Designing a minibinder against ribosomal protein eS24

The target is small ribosomal subunit protein eS24 from Candidatus Woesearchaeota archaeon.

Target sequence: MKLDVIKERETPLLSRTRVTLGLEYEGATPSRLQLRKEVAGKLKVDENLVVLKHIYTRFGQHRAKIIAHVYKNGEDLKRLEDEYMTIKHLDKEGKQKAKEAKQAAKAAGKTK

Starting binder sequence: GKELLRRFELFLRRVYLDEPDIDVEADMGRDEDGNIVLIVYMYDREDNMIRRINIPYELAQRLVRAGGYLSSEEKRSYRRFFASYPEEEYEDDQ

Co-folded model of the target and the binder:
């Protein structure tokens, strides 16, 4: 797996950088969880501050283009990214915990 | 400021939610006259910037207030509006 930074565009007011990366890989397309970790490692940032917005692949090619948002802090990440997008970056257990927390919050609101 | 930019980008994401071939982002800047504008960037699936438009600050404020709950027809209407809005010239237009 080879990962290269192609370009970056900063939006300082949102504490965010749009990073475009080229990916070369062998075999099956790497998982979103694996790619998030690899991107964070390449950029030398905490993986919890990285959101993979898009993973653009081409059929029959072992190359992809990754569009990532990198935030300076988790508060801004939570305010700016949809809950759906952040859930995509959780493992199976994390996704289940998020689902249970969401159901618990709805149940509490409905009992009122 | 920061809150308007955040709300405007969320509005754009909602408008383009069912248009997956266009990626939208916003920033805040100033035009030649120093007026505050909301910049809309539109990218294709190859990360090419295919449109860049400047939305006047007051128009952006009205759009954020109007855009709470959008039907599919309203989303399409806003997409037509942004697609026809005068865009900034790109250097490679030369």

All structures and effects on binding here are computed rather than measured, and each outcome reflects how a structure prediction model judges the interface.

1. What happens when E46N turns an acid in a binder loop into a neutral amide? Prediction: The modelled interaction stays about the same. Binder E46 forms a salt bridge with target R58 and a backbone hydrogen bond to target K65. Asparagine keeps only the backbone bond, which suggests that this salt bridge adds little. The starting design remains the parent sequence.

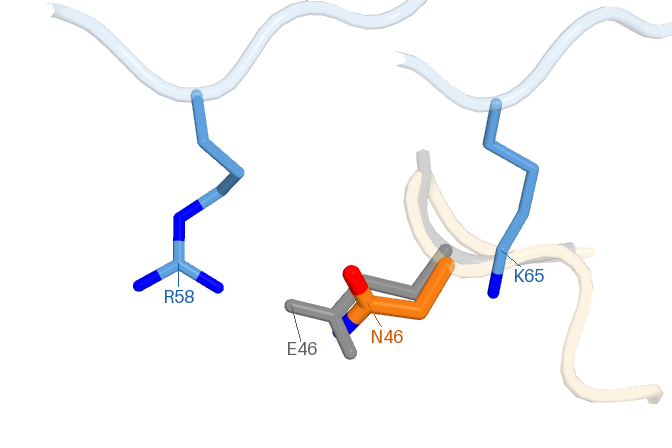
Binder replacement E46N beside target R58 and K65, with the old side chain gray, the new one orange and target residues blue. Each close-up shows one of several predicted models, with close polar atoms joined by dashes; the text goes by what most predictions agree on, which may be fewer bonds.

2. How does the binder respond to D47M, next door in the same loop? Prediction: Its computed affinity decreases sharply. Binder D47 forms salt bridges with target K7 and R18, hydrogen bonds to target T20 and rests against target I67. The methionine variant cannot be placed reliably, probably because a hydrophobic side chain cannot satisfy this charged, polar site. D47 stays.

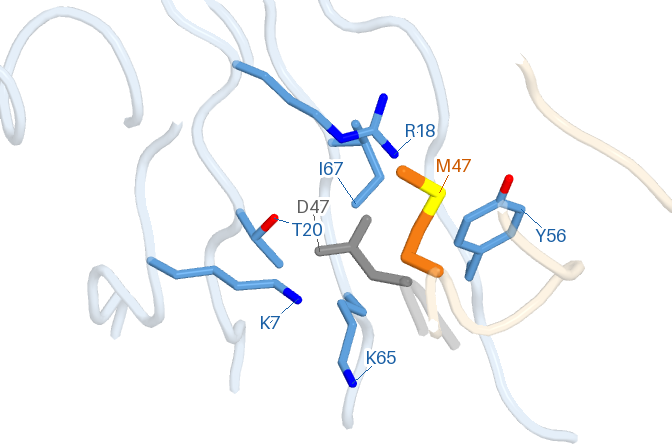
D47M laid onto the earlier pose, with target K7, R18, T20, Y56, K65 and I67.

3. What follows from Y43F, which removes a hydroxyl from the binder's second strand? Prediction: The modelled interaction gets stronger. Tyrosine hydrogen bonds to target R9 and lies against target R18, whereas phenylalanine keeps only the packing. The hydrogen bond appears dispensable, though the contacts do not explain the gain. Y43F joins the parent sequence.

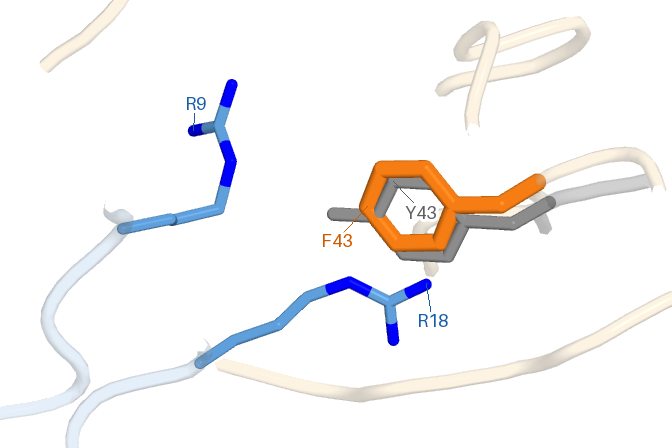
Y43F with target R9 and R18.

4. Suppose R45Y puts an aromatic ring in the binder loop: what then? Prediction: Computed affinity decreases greatly. Binder R45 packs against target Y56, which the new tyrosine only grazes. Binder E46 also loses a salt bridge to target K65, while binder R13 gains a hydrogen bond to the backbone of target L80. Arginine's long, flexible side chain may meet the target ring more easily than a rigid one can. The replacement is dropped.

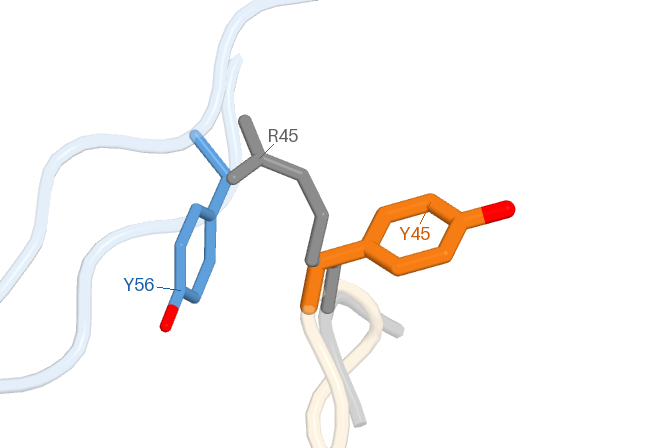
R45Y with target Y56.

5. What about two binder loop replacements together, R45E and M49L? Prediction: The modelled interaction gets much weaker. Glutamate still packs against target Y56, leucine loses methionine's faint contact with target R9, and binder E25 gains a salt bridge to that same arginine. These shifts do not explain so large a loss. The charge reversal may matter, but this round cannot separate the two replacements, and neither is kept.

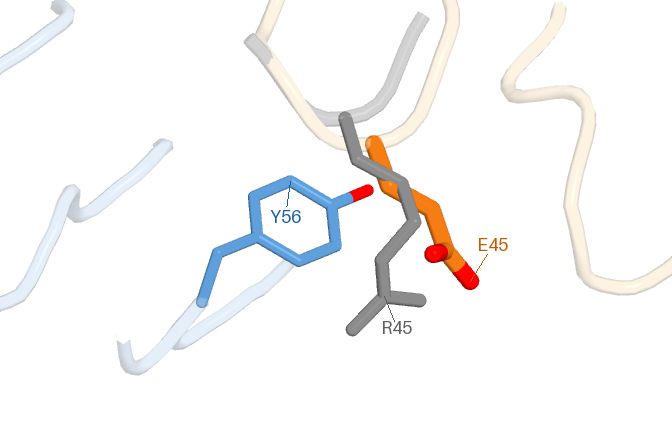
R45E with target Y56.

6. How does R45E fare when paired with F43Y in the binder? Prediction: Expected affinity decreases. The restored tyrosine hydrogen bonds to target R9, and glutamate maintains contact with target Y56. Elsewhere, binder R13 trades a salt bridge with target E81 for a hydrogen bond to the backbone of target L80. Because F43Y undoes the gain of round 3, the loss cannot be assigned to R45E alone. The parent sequence stands.

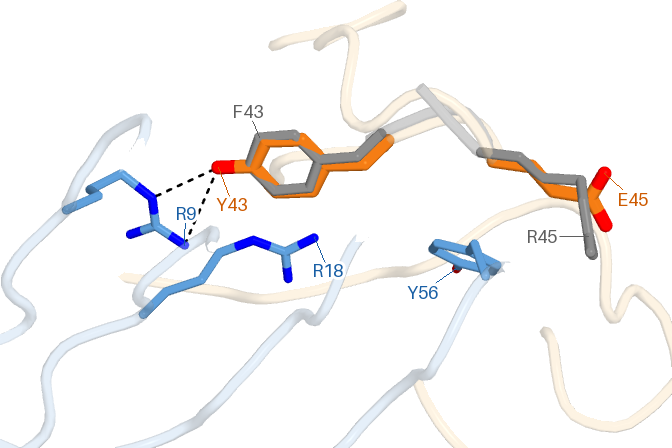
F43Y and R45E with target R9, R18 and Y56.

7. What does E3R, a charge reversal in the binder's first helix, do? Prediction: It makes the modelled interaction far weaker. Binder E3 forms a salt bridge with target R79, and the variant has no dependable bound arrangement. A likely reason is that attraction gives way to repulsion between arginines. E3 is retained.

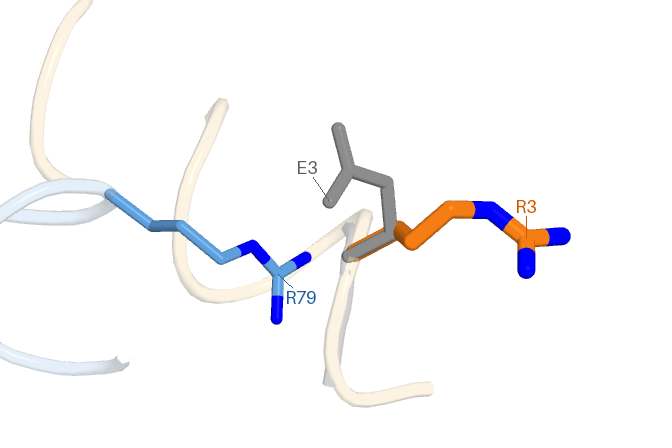
E3R laid onto the earlier pose, with target R79.

8. Where does the binder end up with L5M in the first helix plus F43Y? Prediction: There is a large decrease in computed affinity. In the parent sequence, L5 nestles against target L13 and L14, and F43 against target R18. With both replaced, the binder's placement becomes uncertain. Methionine may fit the leucine patch less well, but its effect is not isolated from that of the tyrosine. Both replacements are discarded.

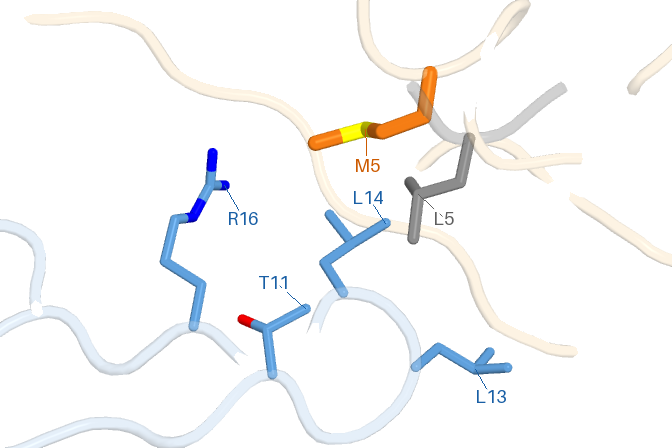
L5M with target T11, L13, L14 and R16.

9. What if K2M removes a positive charge near the start of the binder? Prediction: The modelled interaction gets weaker. Lysine packs against target L13 and forms a salt bridge with target D76, while methionine only brushes target L13, L14 and R79. Contacts appear elsewhere, from binder L10 to target D82 and from binder V24 and E25 to target K53, but they apparently fail to compensate. K2 stays.

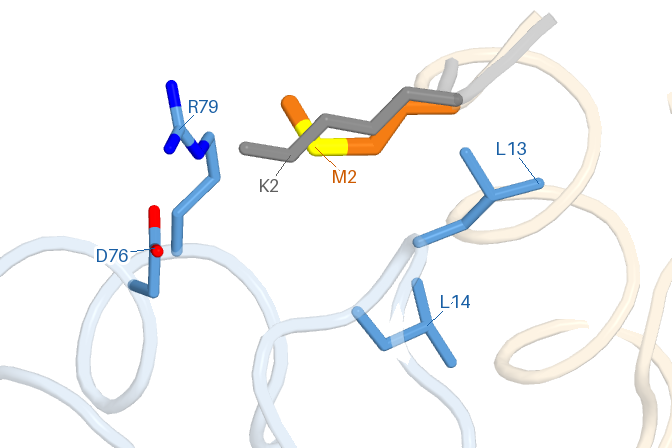
K2M with target L13, L14, D76 and R79.

10. How does E25T, in the binder's first strand, play out? Prediction: Expected affinity decreases steeply. Binder E25 forms salt bridges with target R16 and R18 and hydrogen bonds to target H69. With threonine, no reliable complex emerges. A short, neutral side chain presumably can neither span this basic cluster nor balance its charge. The parent sequence keeps E25.

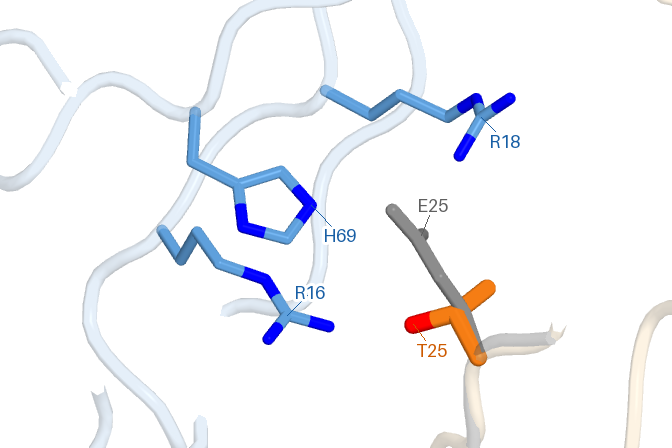
E25T laid onto the earlier pose, with target R16, R18 and H69.

11. Back in the binder's first helix, what comes of E9L? Prediction: The result is a much weaker modelled interaction. Glutamate forms a salt bridge with target R16, whereas leucine makes only glancing contact with target L14 and R16. The binder seems to give up a charge pair and receive almost no packing in exchange, and the replacement is set aside.

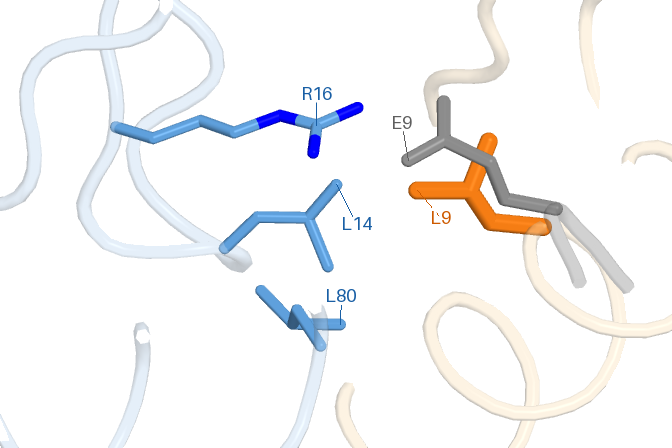
E9L with target L14, R16 and L80.

12. One helical turn further along the binder, what is the effect of R13Y? Prediction: Computed affinity decreases by a wide margin. Binder R13 sits near the like charges of target R16 and K53, but it also forms a salt bridge with target E81. The tyrosine variant cannot be positioned with confidence. Losing the bridge, or accommodating a bulky ring, may cost more than any relief from repulsion. R13 remains.

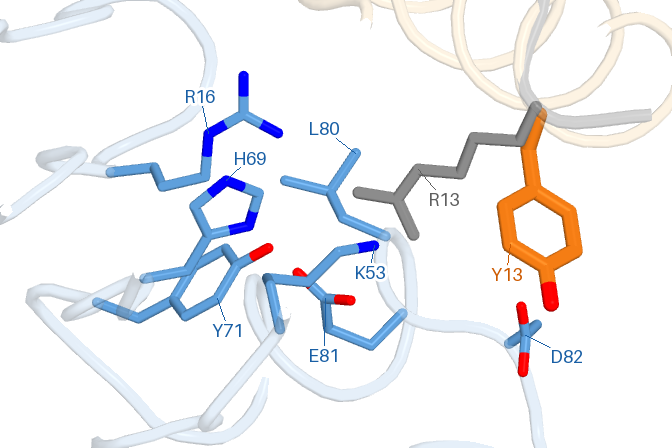
R13Y laid onto the earlier pose, with target R16, K53, H69, Y71, L80, E81 and D82.

13. What happens when E9L is combined with L10V at the neighboring binder position? Prediction: The modelled interaction gets far weaker. Binder L9 again only skims target L14 and R16, and valine loses the light touch of binder L10 on target L80. New links from binder R13 to the target L80 backbone and from binder E25 to target K53 do not rescue the design. E9L alone causes a large loss in round 11, so the role of L10V is unclear. Neither goes forward.

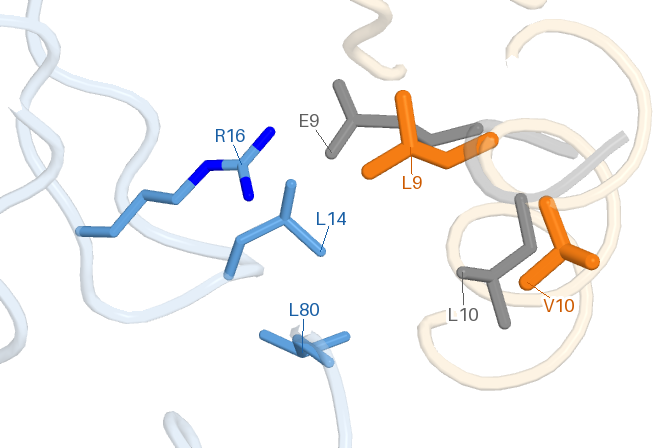
E9L and L10V with target L14, R16 and L80.

14. How does the binder's first helix take R6I, which exchanges a charge for a branched hydrocarbon? Prediction: Computed affinity increases. Arginine packs against target R79 and L80 and hydrogen bonds to the R79 backbone, but it also brings like charges together. Isoleucine settles against target L14 and L80, and binder R13 gains a hydrogen bond to the latter's backbone. Reduced repulsion and a better match to the leucines plausibly explain the gain. R6I enters the parent sequence.

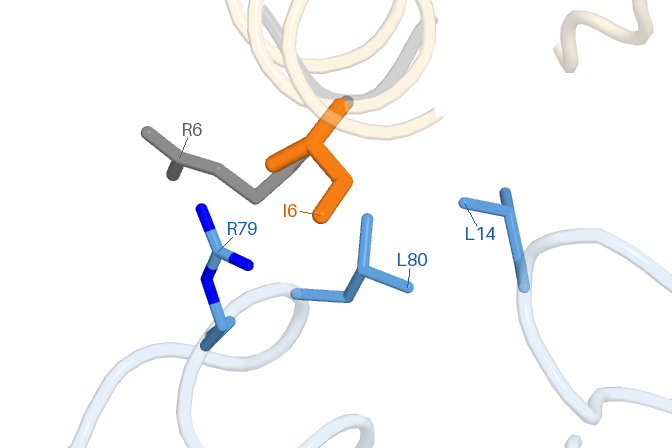
R6I with target L14, R79 and L80.

15. What changes when E46D shortens an acid in the binder loop? Prediction: Expected affinity is essentially unchanged. In the current parent sequence, E46 forms a salt bridge with target K65. Aspartate pairs with target R58 instead, while preserving the backbone hydrogen bond to K65. Together with round 1, this suggests that the choice of charge partner matters little here. E46 is left in place.

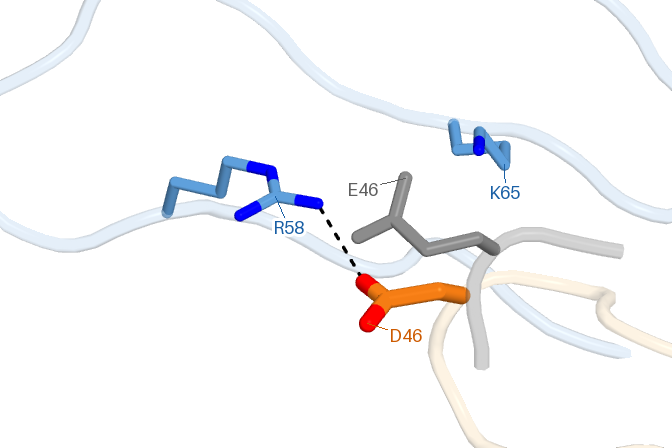
E46D with target R58 and K65.

16. With I6 now in the binder, what does F43Y do on its own? Prediction: The modelled interaction holds roughly steady. Tyrosine regains the hydrogen bond to target R9 and still lies against target R18. The advantage of phenylalanine in round 3 therefore seems to depend on the surrounding sequence, although the hydroxyl brings no net benefit in either setting. F43 stays in the parent sequence.

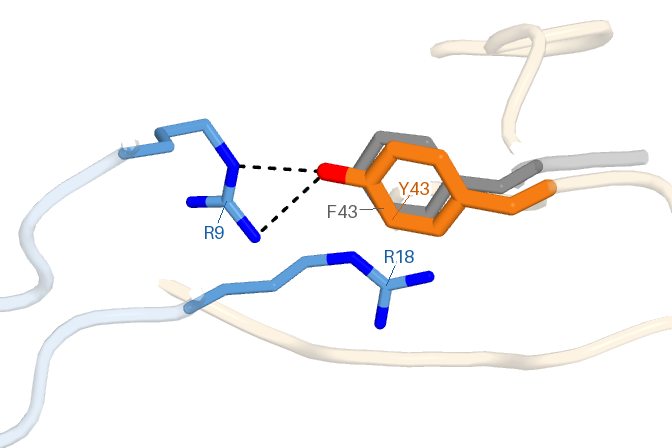
F43Y with target R9 and R18.

17. What results from A26G in the binder's first strand together with E89P in a loop near its C terminus? Prediction: The modelled interaction gets stronger. Alanine lightly touches target T11, L14 and R16, and glycine keeps only the faint contacts with T11 and R16. Binder position 89 has no persistent target contact before or after. Elsewhere, binder L10 now packs against target E83, Y84 and I87. A small change in how the partners sit may be responsible, but neither replacement can be credited alone. Both are kept.

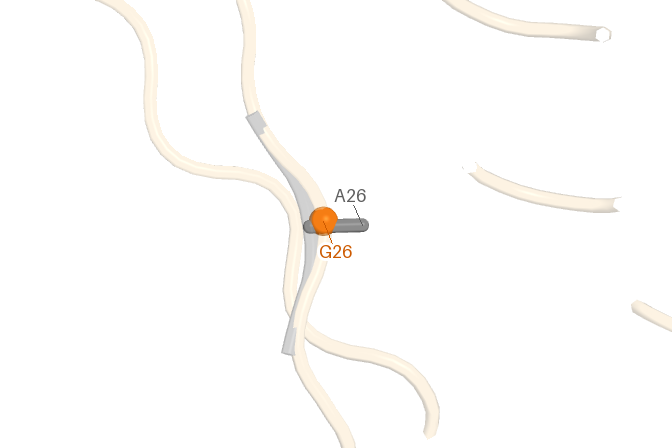
A26G, with the old binder laid onto the new pose and no target residue close enough to be drawn.

The best design overall carries R6I, A26G, Y43F and E89P. Its predicted affinity is far higher than that of the starting binder, and its interface is modelled with confidence.

Final binder sequence: GKELLIRFELFLRRVYLDEPDIDVEGDMGRDEDGNIVLIVYMFDREDNMIRRINIPYELAQRLVRAGGYLSSEEKRSYRRFFASYPEEPYEDDQ

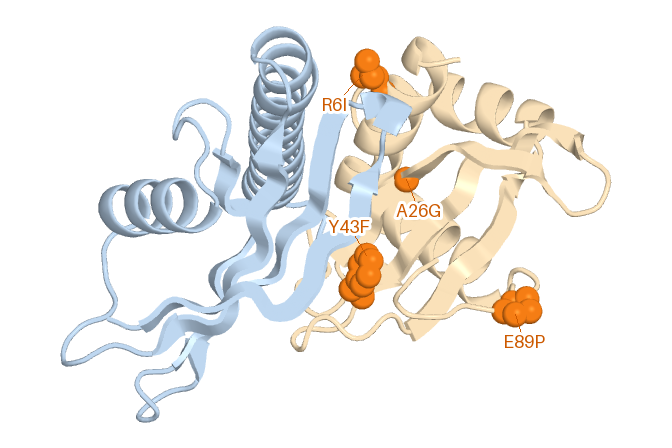
The whole final complex, with the target pale blue, the binder pale orange and the side chains that differ from the start as orange spheres.

What, then, does this target want from a binder? The predictions favor acidic side chains facing its basic sheet: binder E9 at target R16, binder E25 at target R16, R18 and K53, and binder D47 at target K7 and R18. The neutral replacement tried at each of these positions greatly weakens the modelled interaction.

Along the binder's first helix, the predictions favor complementary charges around a hydrophobic center. Binder K2, E3 and R13 pair with target D76, R79 and E81, respectively. Between them, binder L5 and I6 cover the patch formed by target L13, L14 and L80, while binder L10 reaches target Y84 and I87. Of these hydrophobic positions, only 6 is tested alone, and there isoleucine is preferred to arginine.

In the binder's second strand and the following loop, the favored designs have an aromatic ring at 43 against target R18, with no need for a hydroxyl, and arginine at 45 against target Y56. Binder position 46 is more forgiving, accepting glutamate, aspartate or asparagine with its backbone hydrogen bond intact. Binder G26 and P89 are supported only as a pair. The predictions argue against removing the acids at binder positions 9, 25 and 47, losing or reversing the charges at 2, 3 and 13, and placing tyrosine at 45.